Client: The target is a MIP18 family-like domain-containing protein from Hyphomicrobiales.

Target sequence: MSFPARLQIEADIRAALHAVIDPELGFNIVDLGMVYAIGVDDEGAAAIVMTTTTRFCPASGLLQDAVTKRAGAVPGVTAVTVELCYDPPWGPEMMSPEVSAQF

Starting minibinder sequence: QSFDNYLNLGPHQLMALLLRSGEYSLREVVRAFGSPDPDELERFARRVERNGGVDRRLRRAVRRFARRLRHFSPRVRRMQQQRARDFADYVQ

The predicted pose of the binder on its target:
């Protein structure tokens, strides 16, 4: 598929991930800066790298499942992989300005 | 804007912002972001960090992306690097 089509799918994935709420802080994971990377290949396979606000978050499996489900529902996505990455560790500076202002 | 805080931008968005700054050519940017060697992007990010002609938030975002890329799995790293090369081909 074309590069612009892949970019549109990536944008649609990012938009869909706004529905995934971090249970510890109560904001969506995109605005919290927990989504480190989104990529879509020529076949529509999506790779998502995300983090959690703490390394031992008991909800990490639920968050990964929710991300997989929401990303997989985007038209043009044929497969989803989600990986956790803790380097650099998440910090409050990764939040959107709107969310950051509430702390 | 679709860009919340620079820190979460993908390689093509960072490349576009660097080009818009007027400080770098497409050739320089694609060599760094599209290189299969993560040390190329890291060296470039350090040069950008020292460039006062580039917005401070953008400098920080480029450095953070370079550090994150090093810690991605090989599959994800290659995908991000290919996205950078594809962006360069598209805008030429």
């Amino acid at each position: 598929m074309s590069f612009p089509a892949r970019l549109q799918i990536e944008a649609d994935i990012r938009a869909a991930l706004h529905a995934v709420i971090d249970p510890e802080l109560g904001f969506n994971i995109v605005d919290l800066g927990m989504v480190y990377a989104i990529g879509v290949d020529d076949e529509g396979a999506a790779a998502i790298v995300m983090t959690t606000t703490t390394r031992f978050c008991p909800a990490s499996g639920l968050l990964q499942d929710a991300v997989t489900k929401r990303a997989g529902a985007v038209p043009g996505v044929t497969a989803v992989t989600v990986e956790l990455c803790y380097d650099p560790p998440w910090g409050p500076e990764m939040m959107s300005p709107e969310v950051s202002a509430q702390f | 804007q679709s860009f919340d805080n620079y820190l979460n931008l993908g390689p093509h968005q960072l490349m576009a912002l660097l080009l818009r700054s007027g400080e770098y050519s497409l050739r320089e940017v694609v060599r760094a972001f599209g290189s299969p060697d993560p040390d190329e992007l890291e060296r470039f990010a350090r040069r950008v960090e020292r460039n006062g002609g580039v917005d401070r938030r953008l400098r920080r975002a480029v450095r953070r992306f370079a550090r994150r890329l090093r810690h991605f799995s090989p599959r994800v790293r290659r995908m991000q690097q290919q996205r950078a090369r594809d962006f360069a081909d598209y805008v030429q």

Consultant: All the structures and outcomes we discuss are computed predictions, and none has been measured in an experiment.

Client: The first variant is D86M. The binder's Asp86, in helix 6, rests against the target's Phe3 and forms a salt bridge with its Arg6. What does methionine do?

Consultant: Predicted affinity falls sharply, and the variant cannot be placed reliably on the target. Methionine is greasy enough for a phenylalanine neighbour but has no charge to offer arginine, so the lost salt bridge is a likely cause. The starting sequence remains the working design.

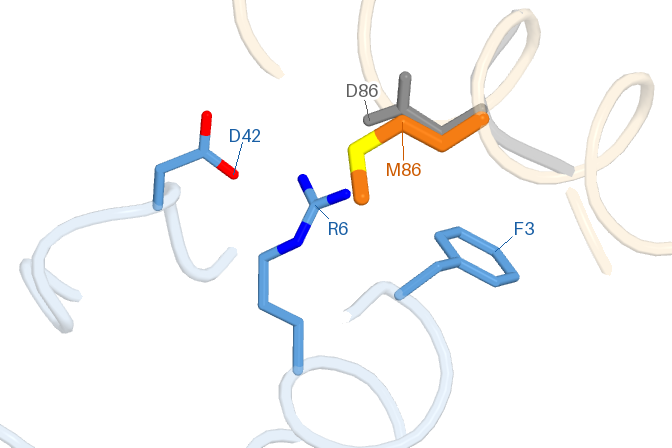
D86M laid onto the earlier design's pose, with the old side chain gray, the new one orange, and target residues Phe3, Arg6 and Asp42 blue. The close-ups each come from a single predicted structure, whose polar contacts are dashed; the text goes by what most predictions agree on, which may be fewer bonds.

Client: What about R64F? The binder's Arg64, in helix 5, lies against the target's Met94.

Consultant: This variant is expected to be a much stronger binder, and it becomes the working design. Phe64 packs against the target's Glu93, as does the binder's Arg60, while the binder's Leu7 meets the target's Met94. A rigid ring in place of a flexible, charged chain may help this whole patch settle.

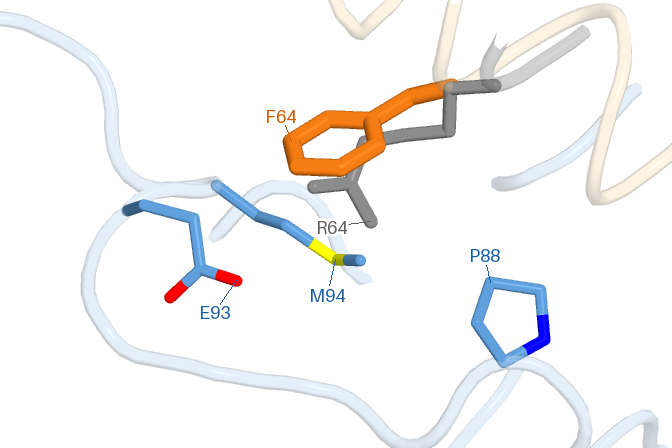
R64F beside target residues Pro88, Glu93 and Met94.

Client: Next, N8Q with H12N. The binder's Asn8, in helix 1, hydrogen-bonds to the target's Val30 backbone and, through its own backbone, to the target's Arg14. His12, in binder helix 2, touches the target's Leu7.

Consultant: The pair is disfavored by the calculation and is dropped. Gln8 instead meets the target's Gly33 and bonds to its Met94 backbone, while Asn12 only grazes its Phe3 and Leu7. The binder's Arg60 and Phe64 also lose their packing on the target's Glu93. Either mutation could be responsible.

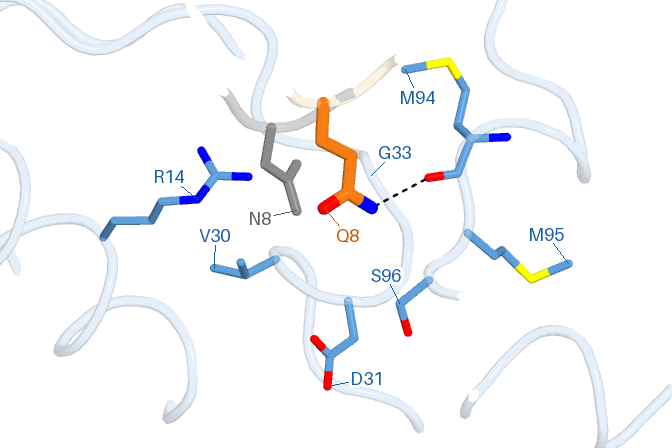
N8Q with target residues including Arg14, Val30, Gly33 and Met94.

Client: And R67H? Arg67, in binder helix 5, sits against the target's Pro88.

Consultant: Predicted affinity is about the same. Histidine covers that proline too, which suggests the contact does not depend on arginine's length or full positive charge. The working design keeps Arg67.

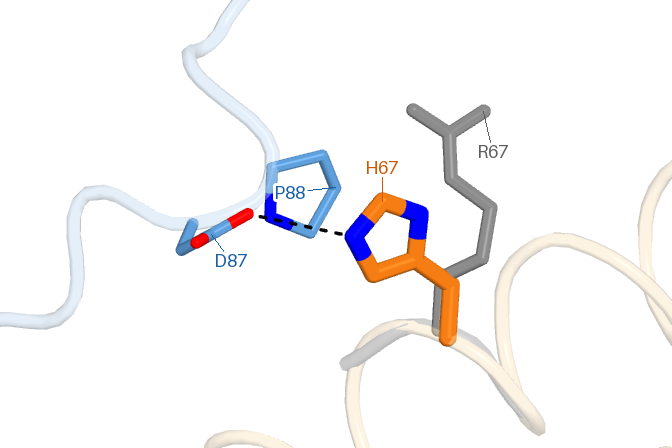
R67H near target residues Asp87 and Pro88.

Client: Suppose R67L comes with R75E. The binder's Arg67 has that proline contact, and its Arg75, in helix 6, hydrogen-bonds to the target's Thr81.

Consultant: Together they are expected to reduce affinity greatly, so both arginines stay. Leu67 scarcely reaches the target's Pro88, and Glu75 finds no lasting partner. The binder's Phe64 and Met79 also lose some packing. Losing the threonine bond while reversing the charge is a plausible cause, but the leucine may share the blame.

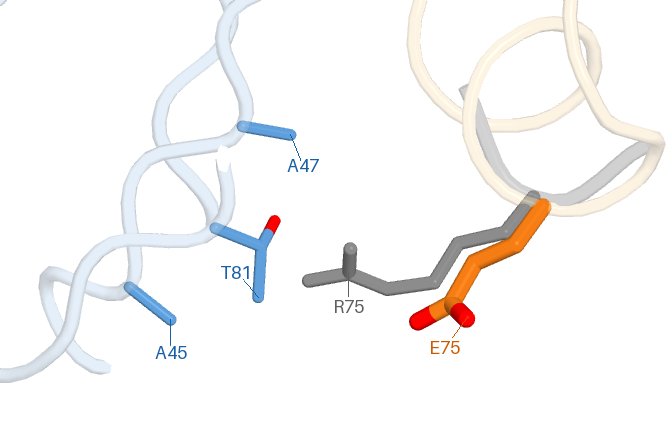
R75E near target residues Ala45, Ala47 and Thr81.

Client: How does D4S fare? In the starting design, Asp4 of binder helix 1 lies close to the target's Asp31.

Consultant: Predicted affinity rises, and D4S joins R64F in the working design. Ser4 only brushes the target's Met94, Ser96 and Pro97, so the benefit probably comes from removing repulsion between like charges. Elsewhere, the binder's Arg60 gains a salt bridge with the target's Glu93, binder Phe64 shifts from that glutamate to target Met94, and binder Phe72 reaches target Cys85.

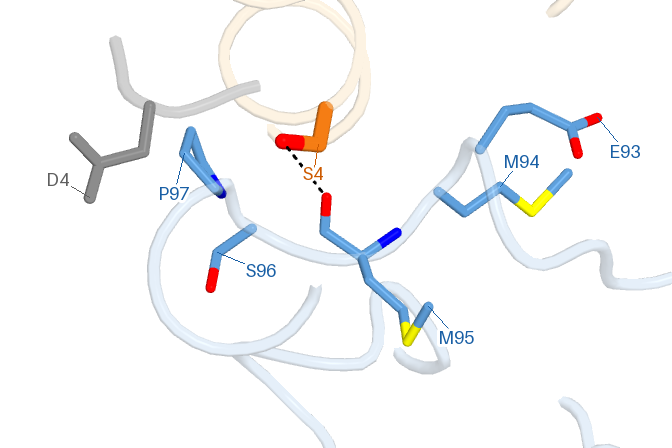
D4S, with the old binder laid onto the new pose, beside target residues Glu93 through Pro97.

Client: Now F72Y with R83E. The binder's Phe72, in a loop, packs against the target's Tyr36, Ala37, Val49 and Cys85. Arg83, in binder helix 6, touches the target's Phe3 and Leu7 and forms a salt bridge with its Glu10.

Consultant: This variant is predicted to bind far more tightly, and both mutations enter the working design. Tyr72 keeps the target's Ala37, Val49 and Cys85, and the binder's Asn8 gains a bond to the target's Gly33 backbone. The binder's new Glu83 still touches target Phe3, but puts a negative charge near target Glu10. Trading a salt bridge for repulsion would normally cost something, so the contacts do not explain the gain, and neither mutation can be credited alone.

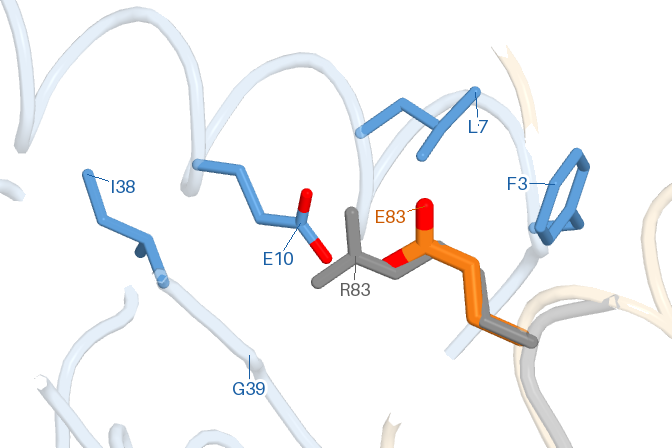
R83E with target residues including Phe3, Leu7 and Glu10.

Client: What of R68Y with M79Y? Arg68, in binder helix 5, lies against the target's Tyr36 and Pro88. Met79, in binder helix 6, covers the target's strand residues Gly39, Val40, Asp41 and Ala47.

Consultant: The calculation strongly disfavors them, and neither is kept. Tyr68 adds a contact with the target's Met94, while Tyr79 hydrogen-bonds to the target's Asp41 but loses its Val40. Binder helix 1 also loses contacts. Stiff rings may fit these surfaces less well than flexible chains, though this pair alone cannot show which matters more.

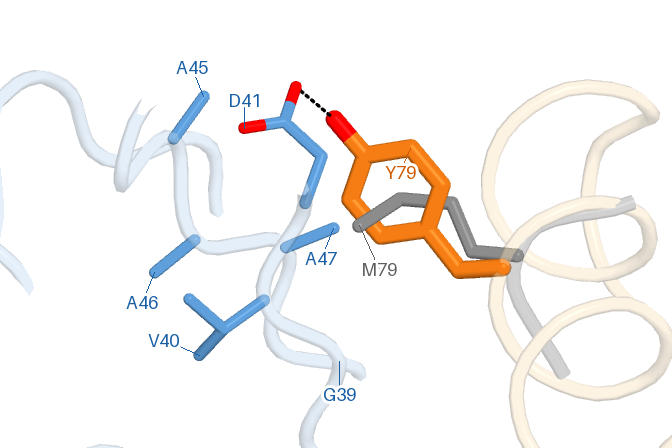
M79Y with target residues including Gly39, Val40, Asp41 and Ala47.

Client: Consider N8Y with R68V. The binder's Asn8 bonds to the target's Gly33 backbone, and binder Arg68 again starts against target Tyr36 and Pro88.

Consultant: The result is expected to be a weaker binder and is set aside. Tyr8 gives up the hydrogen bond and only skims the target's Arg14. Val68 keeps arginine's partners, but the binder's Tyr72 comes away from the target's Cys85. The cost could come from either site.

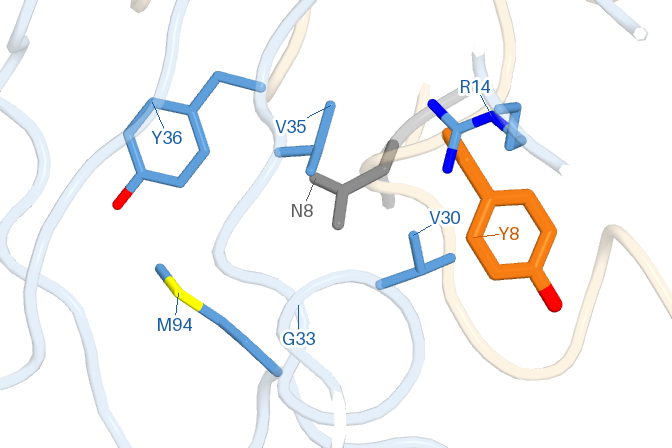
N8Y with target residues including Arg14, Gly33 and Tyr36.

Client: Then Q80S. Gln80, in binder helix 6, makes only glancing contact with the target's Ala37, Ile38 and Gly39.

Consultant: Predicted affinity falls steeply, and no dependable binding arrangement emerges. Such light contacts do not explain so large a loss. Glutamine might fill space at the interface or support its own helix, which serine tends to do less well. Gln80 stays.

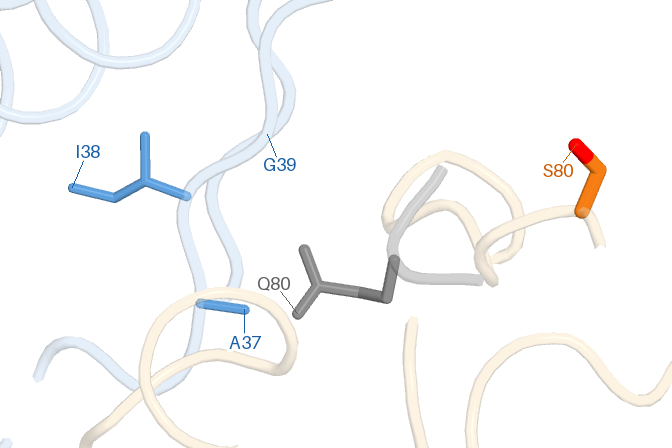
Q80S laid onto the earlier design's pose, near target residues Ala37, Ile38 and Gly39.

Client: What does R68Y do alone, replacing the binder arginine that lies on the target's Tyr36 and Pro88?

Consultant: It is expected to reduce affinity and is not kept. Tyr68 holds those contacts and adds the target's Met94. The binder's Tyr72 gains a bond to the target's Tyr36 backbone, but binder Asn8 loses its bond to target Gly33, so the ring may nudge the binder out of position. The loss is larger when M79Y is included, which suggests that mutation has a cost of its own.

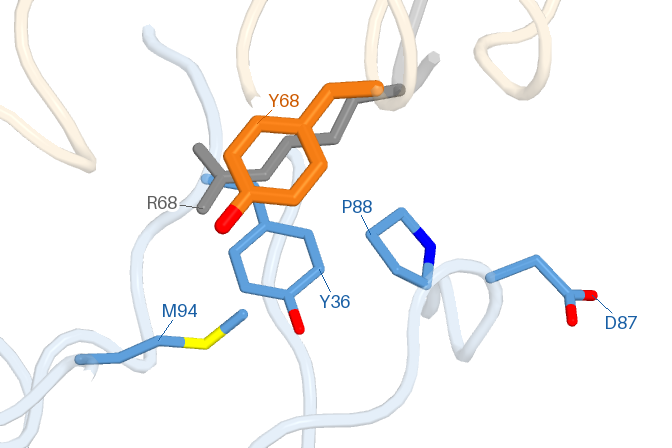
R68Y among target residues Tyr36, Asp87, Pro88 and Met94.

Client: And N8D, at the binder asparagine that bonds to the target's Gly33 backbone?

Consultant: The calculation shows no real preference, so Asn8 remains. Asp8 instead bonds through its backbone to the target's Arg14. The Gly33 bond therefore seems replaceable, at least when a residue of similar size finds another partner.

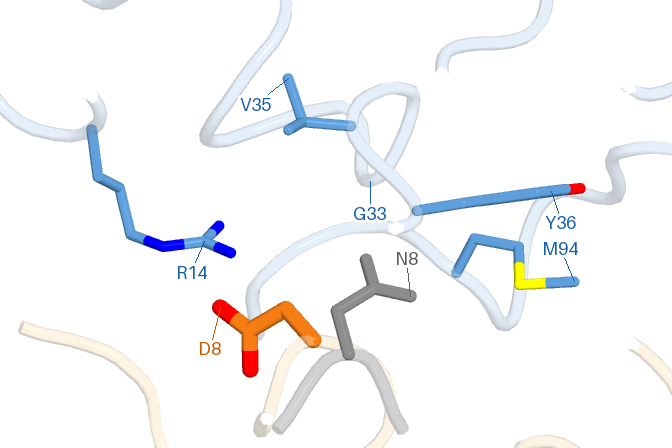
N8D with target residues including Arg14, Gly33 and Val35.

Client: How about G10E? The binder's Gly10 sits in a loop and has no persistent contact with the target.

Consultant: Predicted affinity hardly moves, and glycine is retained. The new glutamate forms a salt bridge with the target's Arg14, packs against its Ala37 and Ile38, and bonds to the Ile38 backbone. However, it also approaches the target's own Glu10. That repulsion, along with the cost of stripping water from a charge, may cancel the gains.

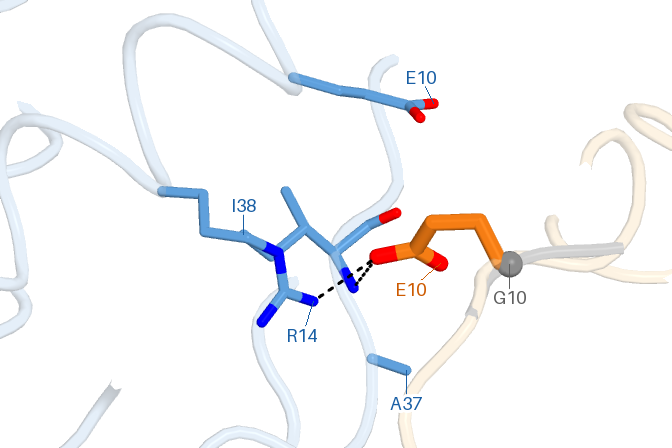
G10E among target residues Glu10, Arg14, Ala37 and Ile38.

Client: What happens with Q80Y, where the binder's glutamine lightly touches the target's Ala37, Ile38 and Gly39?

Consultant: The variant is predicted to bind more weakly, so the working design is unchanged. Tyr80 packs against the target's Ala37 and Ile38 and bonds to the Ile38 backbone. Those added contacts do not account for a loss, though the space may simply suit glutamine's size and shape better.

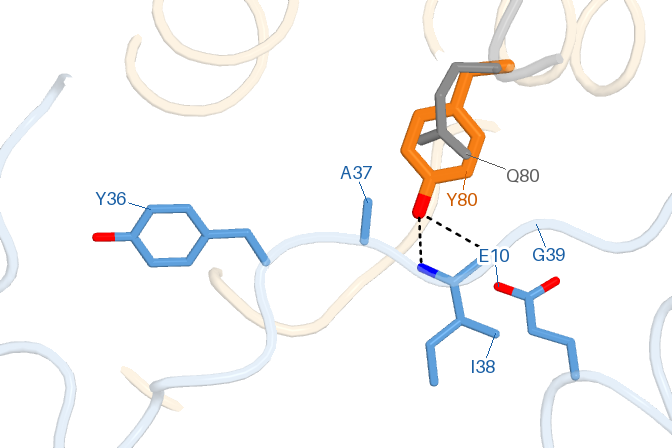
Q80Y with target residues including Ala37, Ile38 and Gly39.

Client: Next is E83D. The binder's Glu83 touches the target's Phe3 and sits near its Glu10.

Consultant: Expected affinity is essentially level, and the binder keeps Glu83. The shorter Asp83 remains near the target's Glu10 but leaves its Phe3, which the binder's His12 now touches. That exchange may compensate, and either acid appears acceptable here.

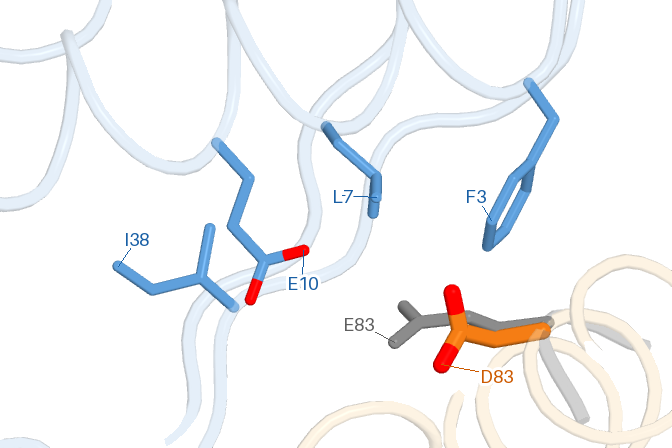
E83D near target residues Phe3, Leu7, Glu10 and Ile38.

Client: What about S2N with Q80R? The binder's Ser2, in its opening loop, just reaches the target's Pro97, and binder Gln80 skims the target strand from Ala37 to Gly39.

Consultant: This is expected to be a much weaker binder, and neither mutation carries forward. Asn2 has no stable contact. Arg80 meets the target's Ala37 and bonds to its Ile38 backbone, but binder Tyr72 loses target Cys85 and binder Glu83 loses target Phe3. The other replacements of Gln80 make arginine the likelier cause, though its effect is not isolated.

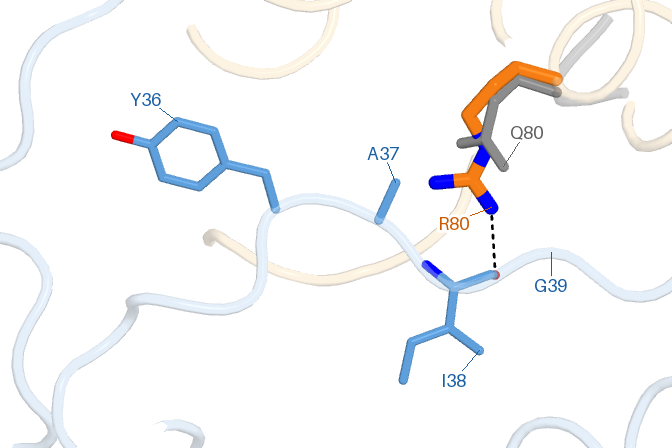
Q80R beside target residues Tyr36, Ala37, Ile38 and Gly39.

Client: And E83W, replacing the binder glutamate that lies on the target's Phe3 and near its Glu10?

Consultant: Predicted affinity falls, so glutamate stays. Trp83 removes the like-charge pairing and spreads over the target's Phe3, Arg6, Leu7, Glu10 and Val40. Meanwhile, the binder's Asn8 switches from the target's Gly33 backbone to that of Met94. The bulky ring may shift the binder or shield charged target groups from water.

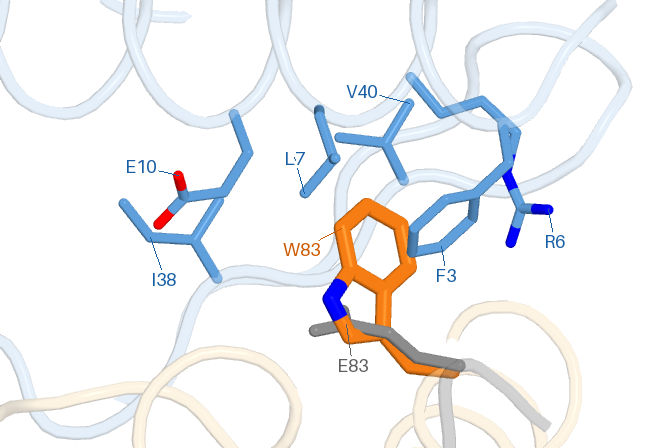
E83W with target residues including Phe3, Arg6, Leu7, Glu10 and Val40.

Client: How does M79E fare? The binder's Met79 lies across the target's Gly39, Val40, Asp41 and Ala47.

Consultant: It is heavily disfavored by the calculation, which yields no trustworthy placement. Glutamate would bring a charge onto a mostly nonpolar patch beside the target's Asp41, probably a poor match on both counts. Met79 is retained.

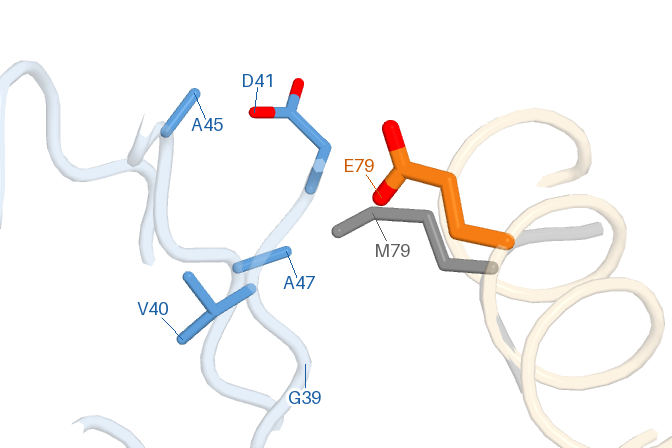
M79E laid onto the earlier design's pose, with target residues including Gly39, Val40, Asp41 and Ala47.

Client: What about R68V alone, at the binder arginine resting on the target's Tyr36 and Pro88?

Consultant: It is predicted to bind more weakly and is not adopted. Val68 touches the same residues, while the binder's Tyr72 gains a bond to the target's Tyr36 backbone and loses its packing on Cys85. With tyrosine also disfavored, arginine's flexible reach or charge seems to matter. This mutation could also explain the loss seen when it is paired with N8Y.

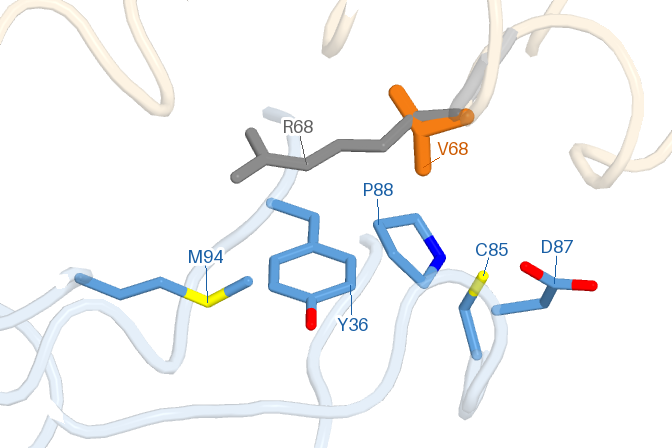
R68V with target residues including Tyr36, Cys85 and Pro88.

Client: Which design comes out best overall?

Consultant: The one carrying D4S, R64F, F72Y and R83E. It is predicted to bind far more tightly than the start, and its interface is modelled with confidence.

Its sequence is: QSFSNYLNLGPHQLMALLLRSGEYSLREVVRAFGSPDPDELERFARRVERNGGVDRRLRRAVRFFARRLRHYSPRVRRMQQQEARDFADYVQ

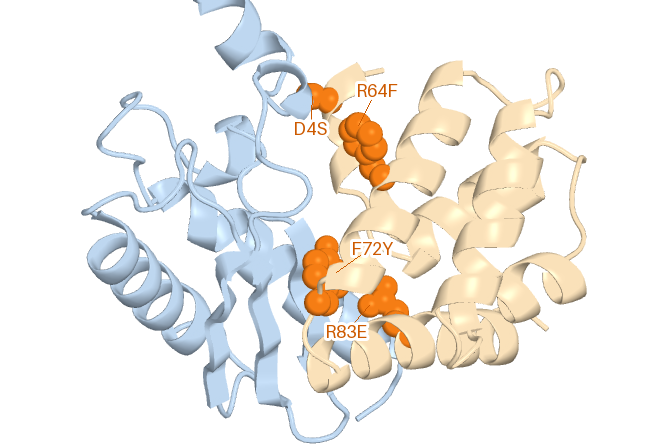
The whole final complex, with the target pale blue, the binder pale orange, and the side chains that differ from the start as orange spheres.

Client: So what does this target want from a binder?

Consultant: In the models, binder helix 6 carries much of the interface. Its Glu83, Asp86, Phe87 and Tyr90 gather around the target's Phe3, with Asp86 also pairing with target Arg6, while binder Val76 and Met79 cover the target's strands and binder Arg75 bonds to target Thr81. Nearby, binder Tyr72 lies on target Ala37, Val49 and Cys85, and binder Arg68 on target Tyr36 and Pro88.

On the binder, the predictions favor aspartate at 86, a flexible nonpolar chain at 79, glutamine at 80, arginine at 68, phenylalanine at 64 and a small neutral residue at 4. They favor Tyr72 and Glu83 as a pair, and the support for Arg75 also comes only from a paired change. They tolerate histidine at 67, glutamate at 10, and aspartate at 8 or 83.

They disfavor an acid at binder positions 4 or 79, and large rings at 68, 80, 83 and probably 79. Several of those rings add contacts while predicted affinity falls, so the calculations appear to favor preserving the fit of the whole interface over simply touching more of the target.